Mutating an antibody Fv against a bacterial ArsR family transcriptional regulator

The target is a bacterial transcriptional regulator of the ArsR family, with this sequence: MDAQHDNDFYREGAAKAAQWLRALANEHRLLVLCLLLEADEMSVGELQARIALSQSALSQHLARMREEGLIAFRREAQTLYYRIEHPEVARLMATLKTLFCPDKPPEETA

The starting Fv, with its heavy (H:) and light (L:) chains each numbered sequentially, is: VH: QVQLQQSGPELEKPGASVKISCKASGYTFTGHFMNWVKQSHGKSLEWIGLIFPGSGRTSYNQKFRGKATLTVDKSSSTAYMDLLSLTSEDSAVYFCARMRLYPFSIDYWGSGTPVTVSS VL: DIELTQSPAIMSASPGEKVTMTCSASSSVKFLHWYQQKSGTSPKRWIYDASKLASGVPGRFSGSGSGNSYSLTISSVEAEDDATYYCQQSDYGNSTFGSGTKVEIK

Folding the sequences together gives this model.
């Protein structure tokens, strides 16, 4: 086994992890991910109704998260529907909820 | 409407292989886990494994490693399970089942594919 | 692997009775769900994340528990509740089902 390839593997993994952590380090983006975690998918309008951000600010966060591979969308006519792209992101968000939100939210949101 | 349409009953001899299909509709196929579950006659449910169609990544119950292989065809929104080297112990109904990314519950089940292995 | 033990394996009840069944895990689990399966049909999601009722599930059903001890209660059983109930623990990339509790309504 080539030790050079092992070192390259760990370096690439750390860089990707750091990219994801930087993309997660914002309370509005975390809120978007929490909303998407509990729904199959949400339109931009549905997200905007639940998040106190201007349309332009929300769009910037969505673009950032999509570029980093955290979320994806599908287009239906003129509407974009967002979802979490990777199950590993969903797992990470579930862990964060356990650590920082131990009391469960009201059932009406689920 | 979420629907999981499974292929029909299979009758096979010991040593054969079988491929079961599960065609999904009514949701974004690449956005949810697909599980496979075995139910032998008069027995409880056994989890076989899952696949995430968006990446093709799989996870298996250790009992079924080497017995079952999970694949998908994204263009047809179809999940497949191959069962190898069939024995009478493989006679069961096999379900495909969609699992939410959170909280990892199965929310829709296929109708089941009976597999009978007889000599 | 985590083992789920359901008790009782079989129970009988008359309409209007309160019934409780249990699901015990060999170690603490993060997510526990319940499924209802009637004879000859596919299972249905019934209770998820310990206590949340799936859509269309009657309010007489409830779930509780945490860690390694969970229960499903029917406050006043009805004839349509005649089924087998399975618990399931799940985590990312791993899952286990319990052996089931068969409820027979007389």
């Amino acid at each position: 086994m080539d030790a050079q390839h092992d070192n390259d593997f760990y370096r690439e993994g750390a860089a990707k992890a750091a990219q994801w952590l930087r993309a997660l380090a914002n309370e509005h983006r975390l809120l978007v991910l929490c909303l998407l975690l509990e729904a199959d998918e949400m339109s931009v309008g549905e997200l905007q109704a639940r998040i106190a951000l201007s349309q332009s600010a929300l769009s910037q966060h969505l673009a950032r998260m999509r570029e980093e591979g955290l979320i994806a969308f599908r287009r239906e006519a003129q509407t974009l529907y967002y979802r979490i792209e990777h199950p590993e992101v969903a797992r990470l968000m579930a862990t964060l909820k356990t650590l920082f939100c131990p009391d469960k939210p009201p059932e009406e949101t689920a | 409407q979420v629907q999981l349409q499974q292929s029909g009953p299979e009758l096979e001899k010991p040593g054969a292989s079988v491929k079961i299909s599960c065609k999904a509709s009514g949701y974004t196929f690449t956005g949810h886990f697909m599980n496979w579950v075995k139910q032998s006659h008069g027995k409880s449910l056994e989890w076989i494994g899952l696949i995430f169609p968006g990446s093709g990544r799989t996870s298996y119950n250790q009992k079924f490693r080497g017995k079952a292989t999970l694949t998908v065809d994204k263009s047809s929104s179809t999940a497949y399970m191959d069962l190898l080297s069939l024995t009478s112990e493989d006679s069961a109904v096999y379900f495909c089942a969609r699992m939410r990314l959170y909280p990892f519950s199965i929310d829709y089940w296929g109708s089941g594919t009976p597999v009978t292995v007889s000599s | 692997d985590i083992e789920l033990t359901q008790s009782p394996a079989i129970m009988s009840a008359s309409p209007g009775e309160k019934v409780t069944m249990t699901c015990s895990a060999s170690s603490s689990v993060k997510f526990l769900h319940w499924y209802q399966q009637k004879s000859g049909t596919s299972p249905k999601r019934w209770i998820y994340d310990a206590s949340k009722l799936a859509s269309g599930v009657p309010g007489r059903f409830s779930g509780s528990g945490s860690g390694n001890s969970y229960s499903l209660t029917i406050s006043s059983v009805e004839a349509e509740d005649d089924a087998t109930y399975y618990c399931q623990q799940s985590d990312y990339g791993n899952s286990t089902f319990g052996s089931g509790t068969k409820v027979e309504i007389k």

All structures and binding effects described here are predicted by computer, and none is a laboratory measurement.

What happens if the starting Fv takes H:L101M in CDR-H3 and L:G93Y in CDR-L3? Predicted binding is improved. The leucine lies against P87 and A90 of the target (whose residues carry no prefix), while the longer, more flexible methionine also reaches I84 and H86. The new tyrosine grazes P87, where glycine made no lasting contact, and L:D91 gains a salt bridge to R91. Fuller coverage around P87 may be the reason, though neither mutation can be credited alone. This candidate becomes the parent sequence, the one on which further mutations are made and against which they are judged.

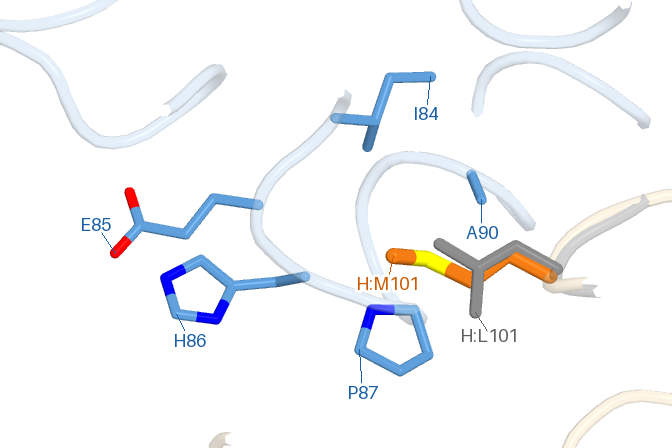
H:L101M beside target I84, E85, H86, P87 and A90, with the old side chain gray, the new one orange and the target's residues blue. Here and below, any dashes link polar atoms that lie close in one sampled model; the text counts only contacts that most of the models share.

How does a candidate with H:R98K in CDR-H3 and L:N94D in CDR-L3 fare? It is expected to be a stronger binder. The arginine formed a salt bridge with D40, in a target loop, which the lysine does not keep despite its matching charge. L:94 has no stable contact as either asparagine or aspartate. The contacts do not explain the gain, but they suggest that this salt bridge is dispensable. Both mutations enter the parent sequence.

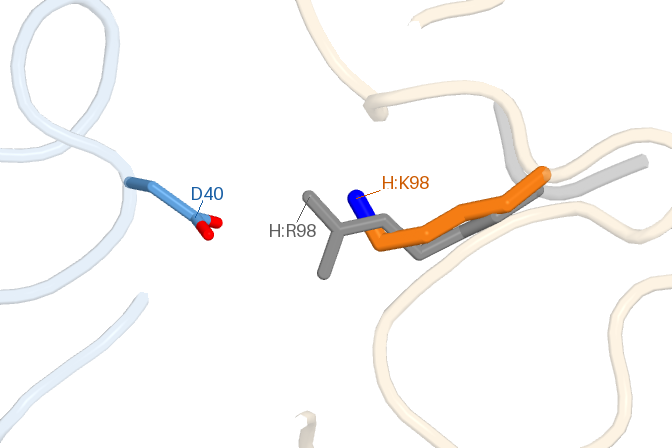
H:R98K and target D40.

What about H:G31F in CDR-H1 together with L:Y92S in CDR-L3? Predicted binding is greatly reduced. Where glycine only brushed R83, phenylalanine rests against A72 and R83 and makes a backbone hydrogen bond to R83. However, L:Y92 covered P87, E88 and R91 and hydrogen-bonded to E88, whereas the small serine just grazes R91. L:D91 moves against R91, but the new contacts probably cannot make up for the ring lost from this target helix. The parent sequence stands.

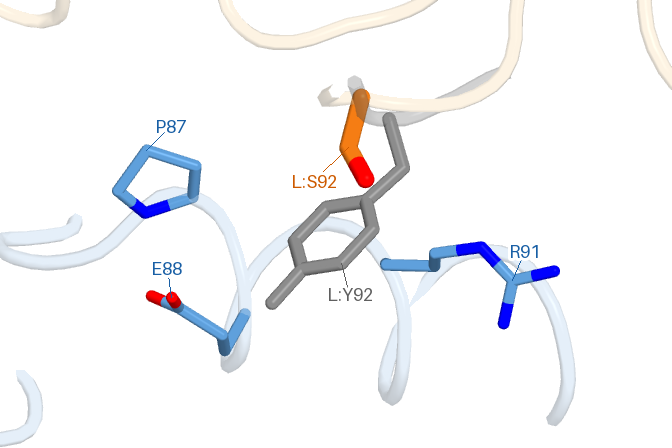
L:Y92S with target P87, E88 and R91.

Suppose the mutations are H:R100M in CDR-H3 and L:F31L in CDR-L1: what follows? They are predicted to be highly damaging. The arginine donates a hydrogen bond to the backbone of E38, near the end of a helix, where exposed carbonyls suit a positive donor. Methionine's side chain cannot do this and loses touch with the target. The leucine gives up a faint contact with A94, and H:M101 leaves I84, although L:Y93 gains a hydrogen bond to E88. The missing arginine is the likelier cause, and neither mutation is kept.

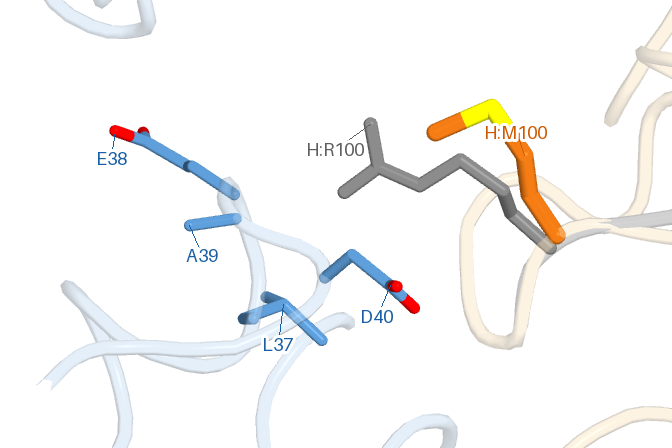
H:R100M with target L37, E38, A39 and D40.

What do H:R100A and H:M101F, neighbors in CDR-H3, do together? The candidate is expected to be a much weaker binder. It cannot be placed reliably on the target, so only the old contacts can guide us. Alanine removes the side chain that bonded to the E38 backbone, and a rigid ring replaces the methionine fitted against I84, H86, P87 and A90. Disturbing adjacent anchors may unseat the whole loop. The parent sequence is retained.

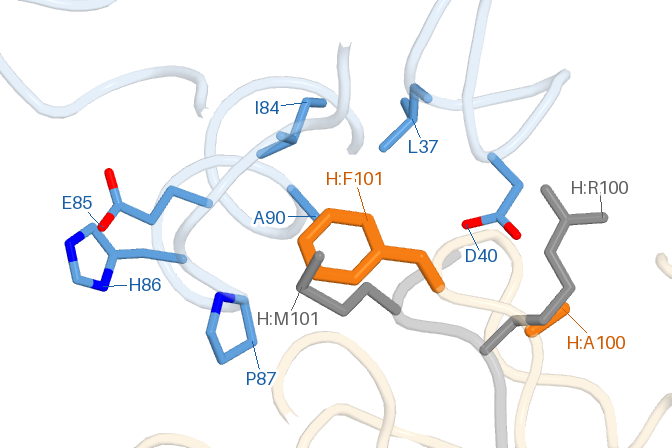
H:R100A and H:M101F with target L37, D40, I84, H86, P87 and A90.

Further along CDR-H3, what is the effect of H:F104L with H:S105A? The pair is predicted to be advantageous. The phenylalanine lay against R91, while the leucine, like either residue at H:105, has no persistent target contact. The surroundings rearrange: H:R100 settles against D40, L:Y92 shifts from P87 to A90, and the hydrogen bond to E88 passes from L:Y92 to L:Y93. The salt bridge from L:D91 to R91 disappears. The benefit may be indirect, with smaller side chains letting the loops seat differently. This candidate is the new parent sequence.

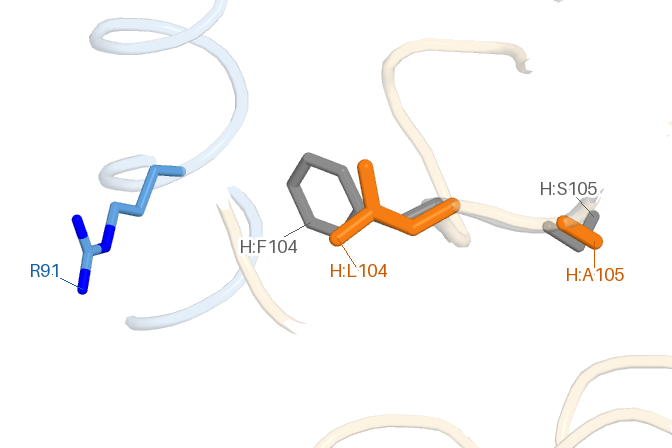
H:F104L and H:S105A with target R91.

How does H:F33Y in CDR-H1 combine with H:M101F? Predicted binding is sharply reduced. Both original side chains touch P87, whose nonpolar ring suits hydrophobic partners, and both replacements are bulkier. Crowding around the proline is plausible, but no trustworthy arrangement of the complex emerges to confirm it. The candidate is set aside.

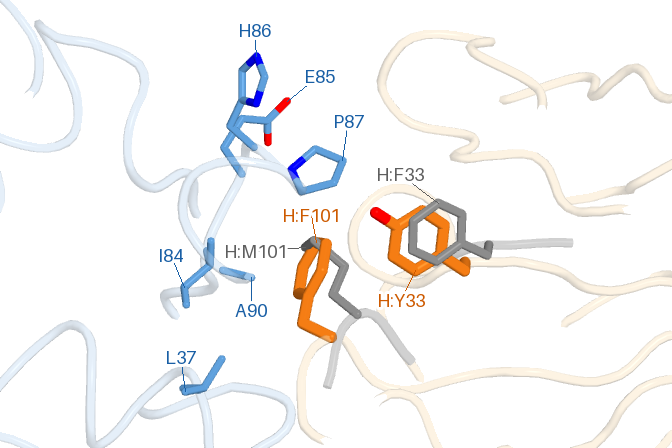
H:F33Y and H:M101F with target L37, I84, H86, P87 and A90.

And if H:F33Y is paired with H:M101I? This candidate is expected to be a weaker binder than the parent sequence. The tyrosine keeps the contact with P87, with no new hydrogen bond to show for its hydroxyl. Isoleucine, shorter than methionine and branched near the backbone, holds I84, P87 and A90 but misses H86, and L:Y92 slips off A90. It is not kept, though its smaller loss suggests that, beside H:Y33, isoleucine fits better than phenylalanine.

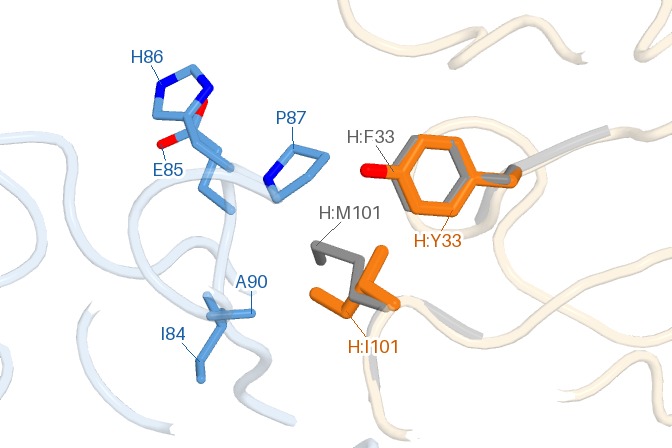
H:F33Y and H:M101I with target I84, E85, H86, P87 and A90.

What comes of H:F33P with H:M101F? The combination is predicted to be severely damaging, and it is not adopted. The model finds no dependable binding position. Proline removes the aromatic face that met P87 and restricts the CDR-H1 backbone, while the methionine spanning I84 to A90 is replaced too. Either change could spoil the fit around P87.

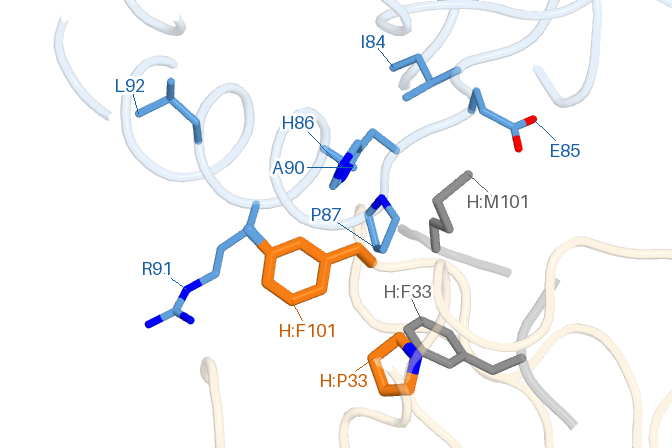
H:F33P and H:M101F with target I84, H86, P87, A90 and R91.

In CDR-L3, what do L:D91G and L:Y93L bring? Predicted binding is reduced by a wide margin. Leucine has no hydroxyl to continue the tyrosine's hydrogen bond to E88. L:91 has no stable target contact before or after, though glycine could loosen the loop. L:Y92 trades A90 for E88, H:M101 loses H86, and H:R100 loses a hydrogen bond to the L37 backbone. The disturbance thus seems to spread into the heavy chain, and the parent sequence stays.

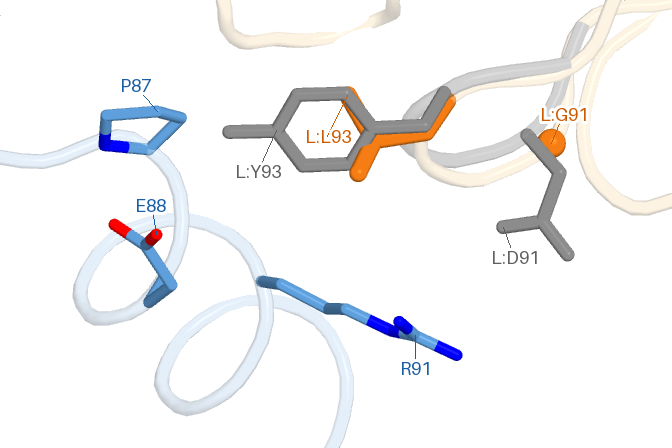
L:D91G and L:Y93L with target P87, E88 and R91.

Where does H:R57K in CDR-H2, combined with L:Y92S, lead? It gives a candidate expected to be a weaker binder. The arginine's salt bridge with E88 fades to a glancing contact with lysine, and serine only skims R91 where tyrosine lay against A90 and R91. H:Y102 gains a hydrogen bond to K97 and L:D91 regains its salt bridge to R91, but L:K30 comes close to the like charge of R91. Both candidates with L:Y92S have lost ground, which hints that the ring matters. Neither mutation is carried forward.

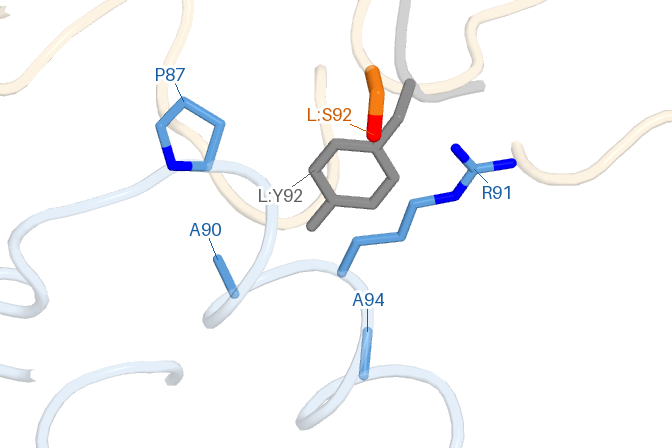
L:Y92S with target P87, A90, R91 and A94.

What should we expect from H:H32P in CDR-H1 and L:F31Y in CDR-L1? They are predicted to be damaging. The direct changes are small: proline drops the histidine's light touch on D40, and tyrosine picks up an equally light one on A94. Yet H:R100 loses its bond to the L37 backbone and H:M101 loses I84. Perhaps proline reshapes CDR-H1 and nudges the neighboring CDR-H3. The parent sequence remains in place.

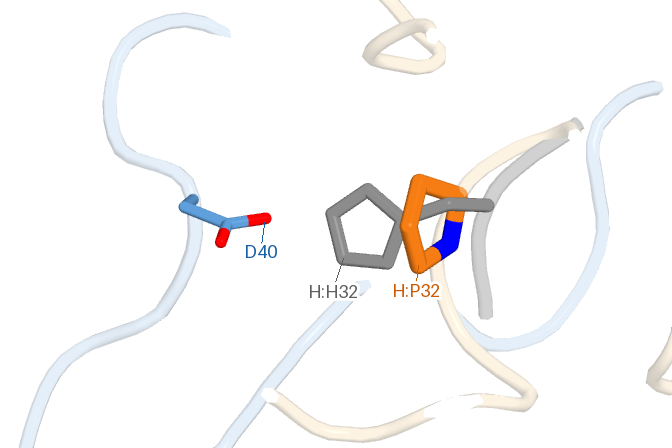
H:H32P and target D40.

How does H:M101F behave alongside L:L32V, at the end of CDR-L1? Predicted binding is reduced, so the pair is dropped. The phenylalanine meets H86, P87 and A90 but not I84, and L:Y92 loses A90. Neither leucine nor valine at L:32 engages the target. The ring can therefore be accommodated, although it seems to follow the surface less well than methionine. The larger losses seen earlier with H:M101F probably owe something to its partner mutations.

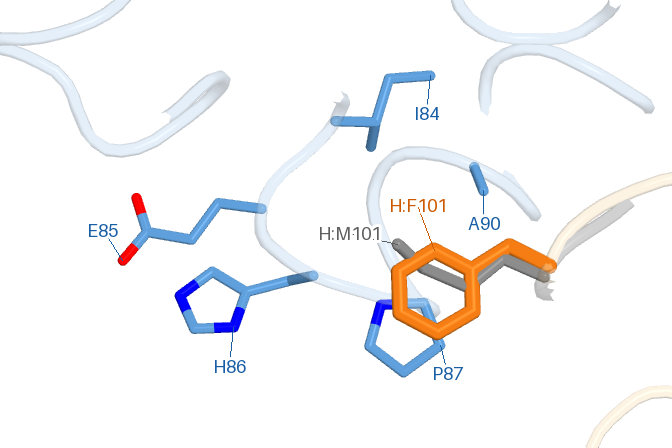
H:M101F with target I84, E85, H86, P87 and A90.

What results from H:F33I together with L:Y93P? A far weaker binder is expected, and its placement on the target is uncertain. Isoleucine is hydrophobic but lacks the flat face that phenylalanine offers P87. Proline cannot supply the tyrosine's hydrogen bond to E88 and may bend CDR-L3. Their shares of the loss cannot be separated, and both are discarded.

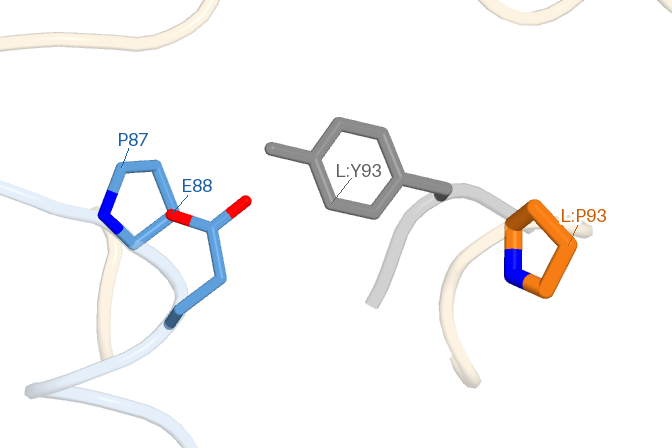
H:F33I and L:Y93P laid onto the parent sequence's pose, in a close-up of L:Y93P with target P87 and E88.

Back in CDR-H3, what do H:R100N and H:M101G do? Predicted binding is greatly reduced, with no reliable model of the complex. The arginine bonded to the backbones of L37 and E38 and leaned on D40. Asparagine can donate hydrogen bonds, but it is neutral and probably too short for this role. Glycine leaves no side chain to cover I84, H86, P87 and A90. The parent sequence keeps its arginine and methionine.

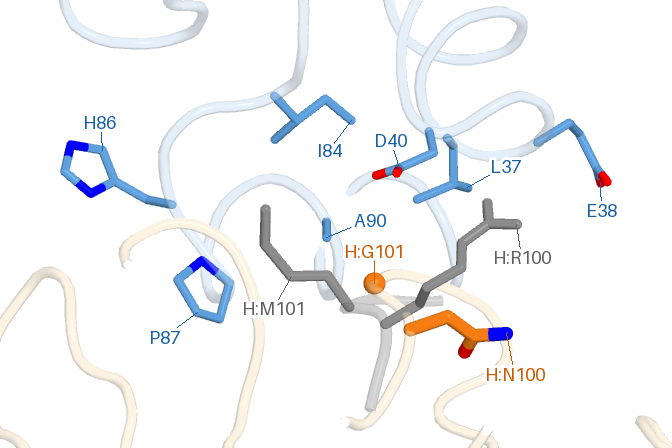
H:R100N and H:M101G laid onto the parent sequence's pose, with target L37, E38, D40, I84, H86, P87 and A90.

What is the outcome of H:T28V in CDR-H1 with L:Y93R? These mutations are predicted to be strongly damaging. Valine, similar in shape to threonine, keeps the contact with R83 on a target strand. Arginine might seem a natural partner for E88, but the tyrosine's hydrogen bond vanishes and the new positive charge ends up near R91. H:M101 also loses H86. The lost bond and the repulsion are the likelier explanation, and the candidate goes no further.

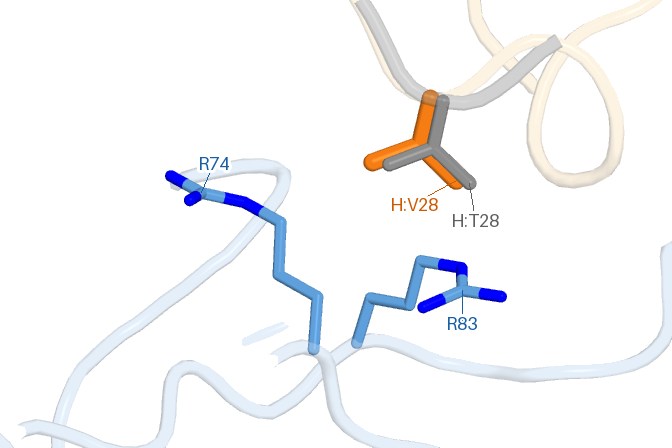
H:T28V with target R74 and R83.

How about H:F52Y in CDR-H2 with H:M101L? Predicted binding is essentially unchanged. The tyrosine preserves the contact with P87 and adds a hydrogen bond to the backbone of E85. Leucine keeps P87 and A90 but gives up I84 and H86. A gain may be offsetting a loss, or both changes may matter little. The pair appears tolerated, but does not displace the parent sequence.

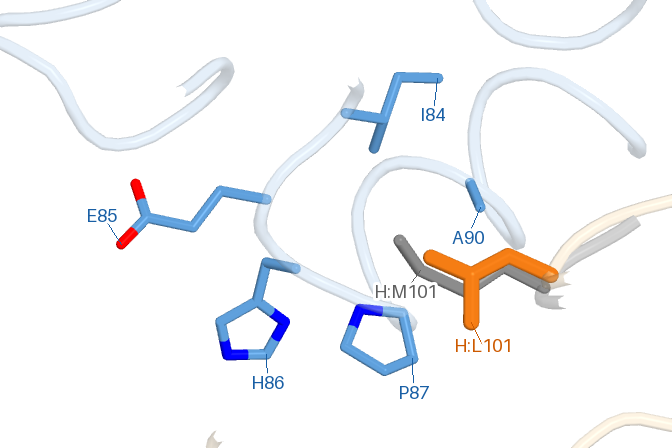
H:M101L with target I84, E85, H86, P87 and A90.

What happens when H:F33P is combined with H:L104F? The candidate is expected to be a much weaker binder, and its position on the target cannot be established. Proline again removes the ring beside P87, while phenylalanine replaces a leucine that made no lasting contact. Earlier parent sequences formed well-defined complexes with H:F104, so suspicion falls mainly on the proline. The parent sequence is left as it is.

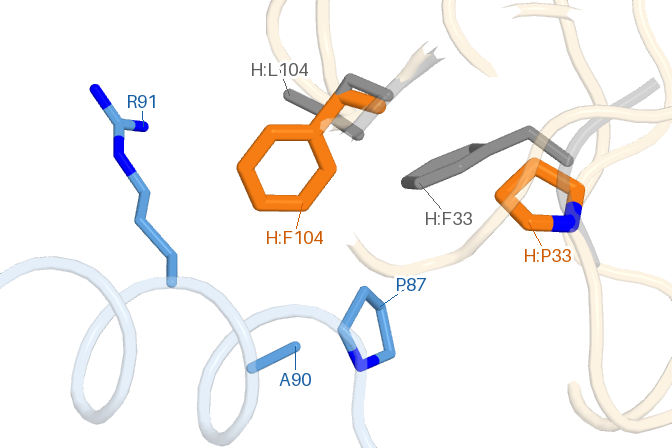
H:F33P and H:L104F with target P87, A90 and R91.

Which design is best overall? It carries H:R98K, H:L101M, H:F104L, H:S105A, L:G93Y and L:N94D. Its predicted binding is greatly improved over the start, and its interface is modelled with confidence.

Its sequence is: VH: QVQLQQSGPELEKPGASVKISCKASGYTFTGHFMNWVKQSHGKSLEWIGLIFPGSGRTSYNQKFRGKATLTVDKSSSTAYMDLLSLTSEDSAVYFCAKMRMYPLAIDYWGSGTPVTVSS VL: DIELTQSPAIMSASPGEKVTMTCSASSSVKFLHWYQQKSGTSPKRWIYDASKLASGVPGRFSGSGSGNSYSLTISSVEAEDDATYYCQQSDYYDSTFGSGTKVEIK

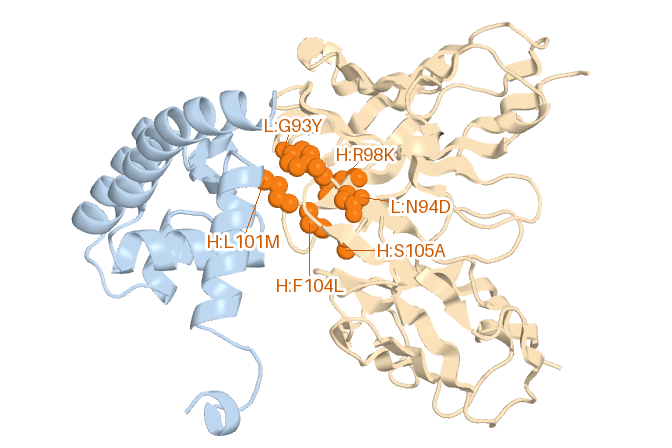
The whole final complex, with the target pale blue, the binder pale orange and the side chains that differ from the start as orange spheres.

So what does this target want from a binder? Every mutation was tested in a pair, so the lessons for single positions are inferences. The predictions favor a hydrophobic cradle around P87, with phenylalanine at H:33, an aromatic ring at H:52 and a flexible nonpolar side chain at H:101. Methionine there covers the most surface, though leucine is tolerated alongside H:Y52.

They also favor arginine at H:100, for the backbones of L37 and E38 beside D40, and both arginine at H:57 and tyrosine at L:93 for E88. Tyrosine at L:92 covers A90 and R91, and leucine with alanine is preferred at H:104 and H:105, away from direct contact. H:T28 against R83 and the never-mutated H:Y102 against L37 and A94 complete the interface.

The predictions argue against replacing H:R100 or H:F33, putting phenylalanine or glycine at H:101, shrinking the CDR-L3 tyrosines, introducing proline at H:32, H:33 or L:93, and bringing positive charge close to R91.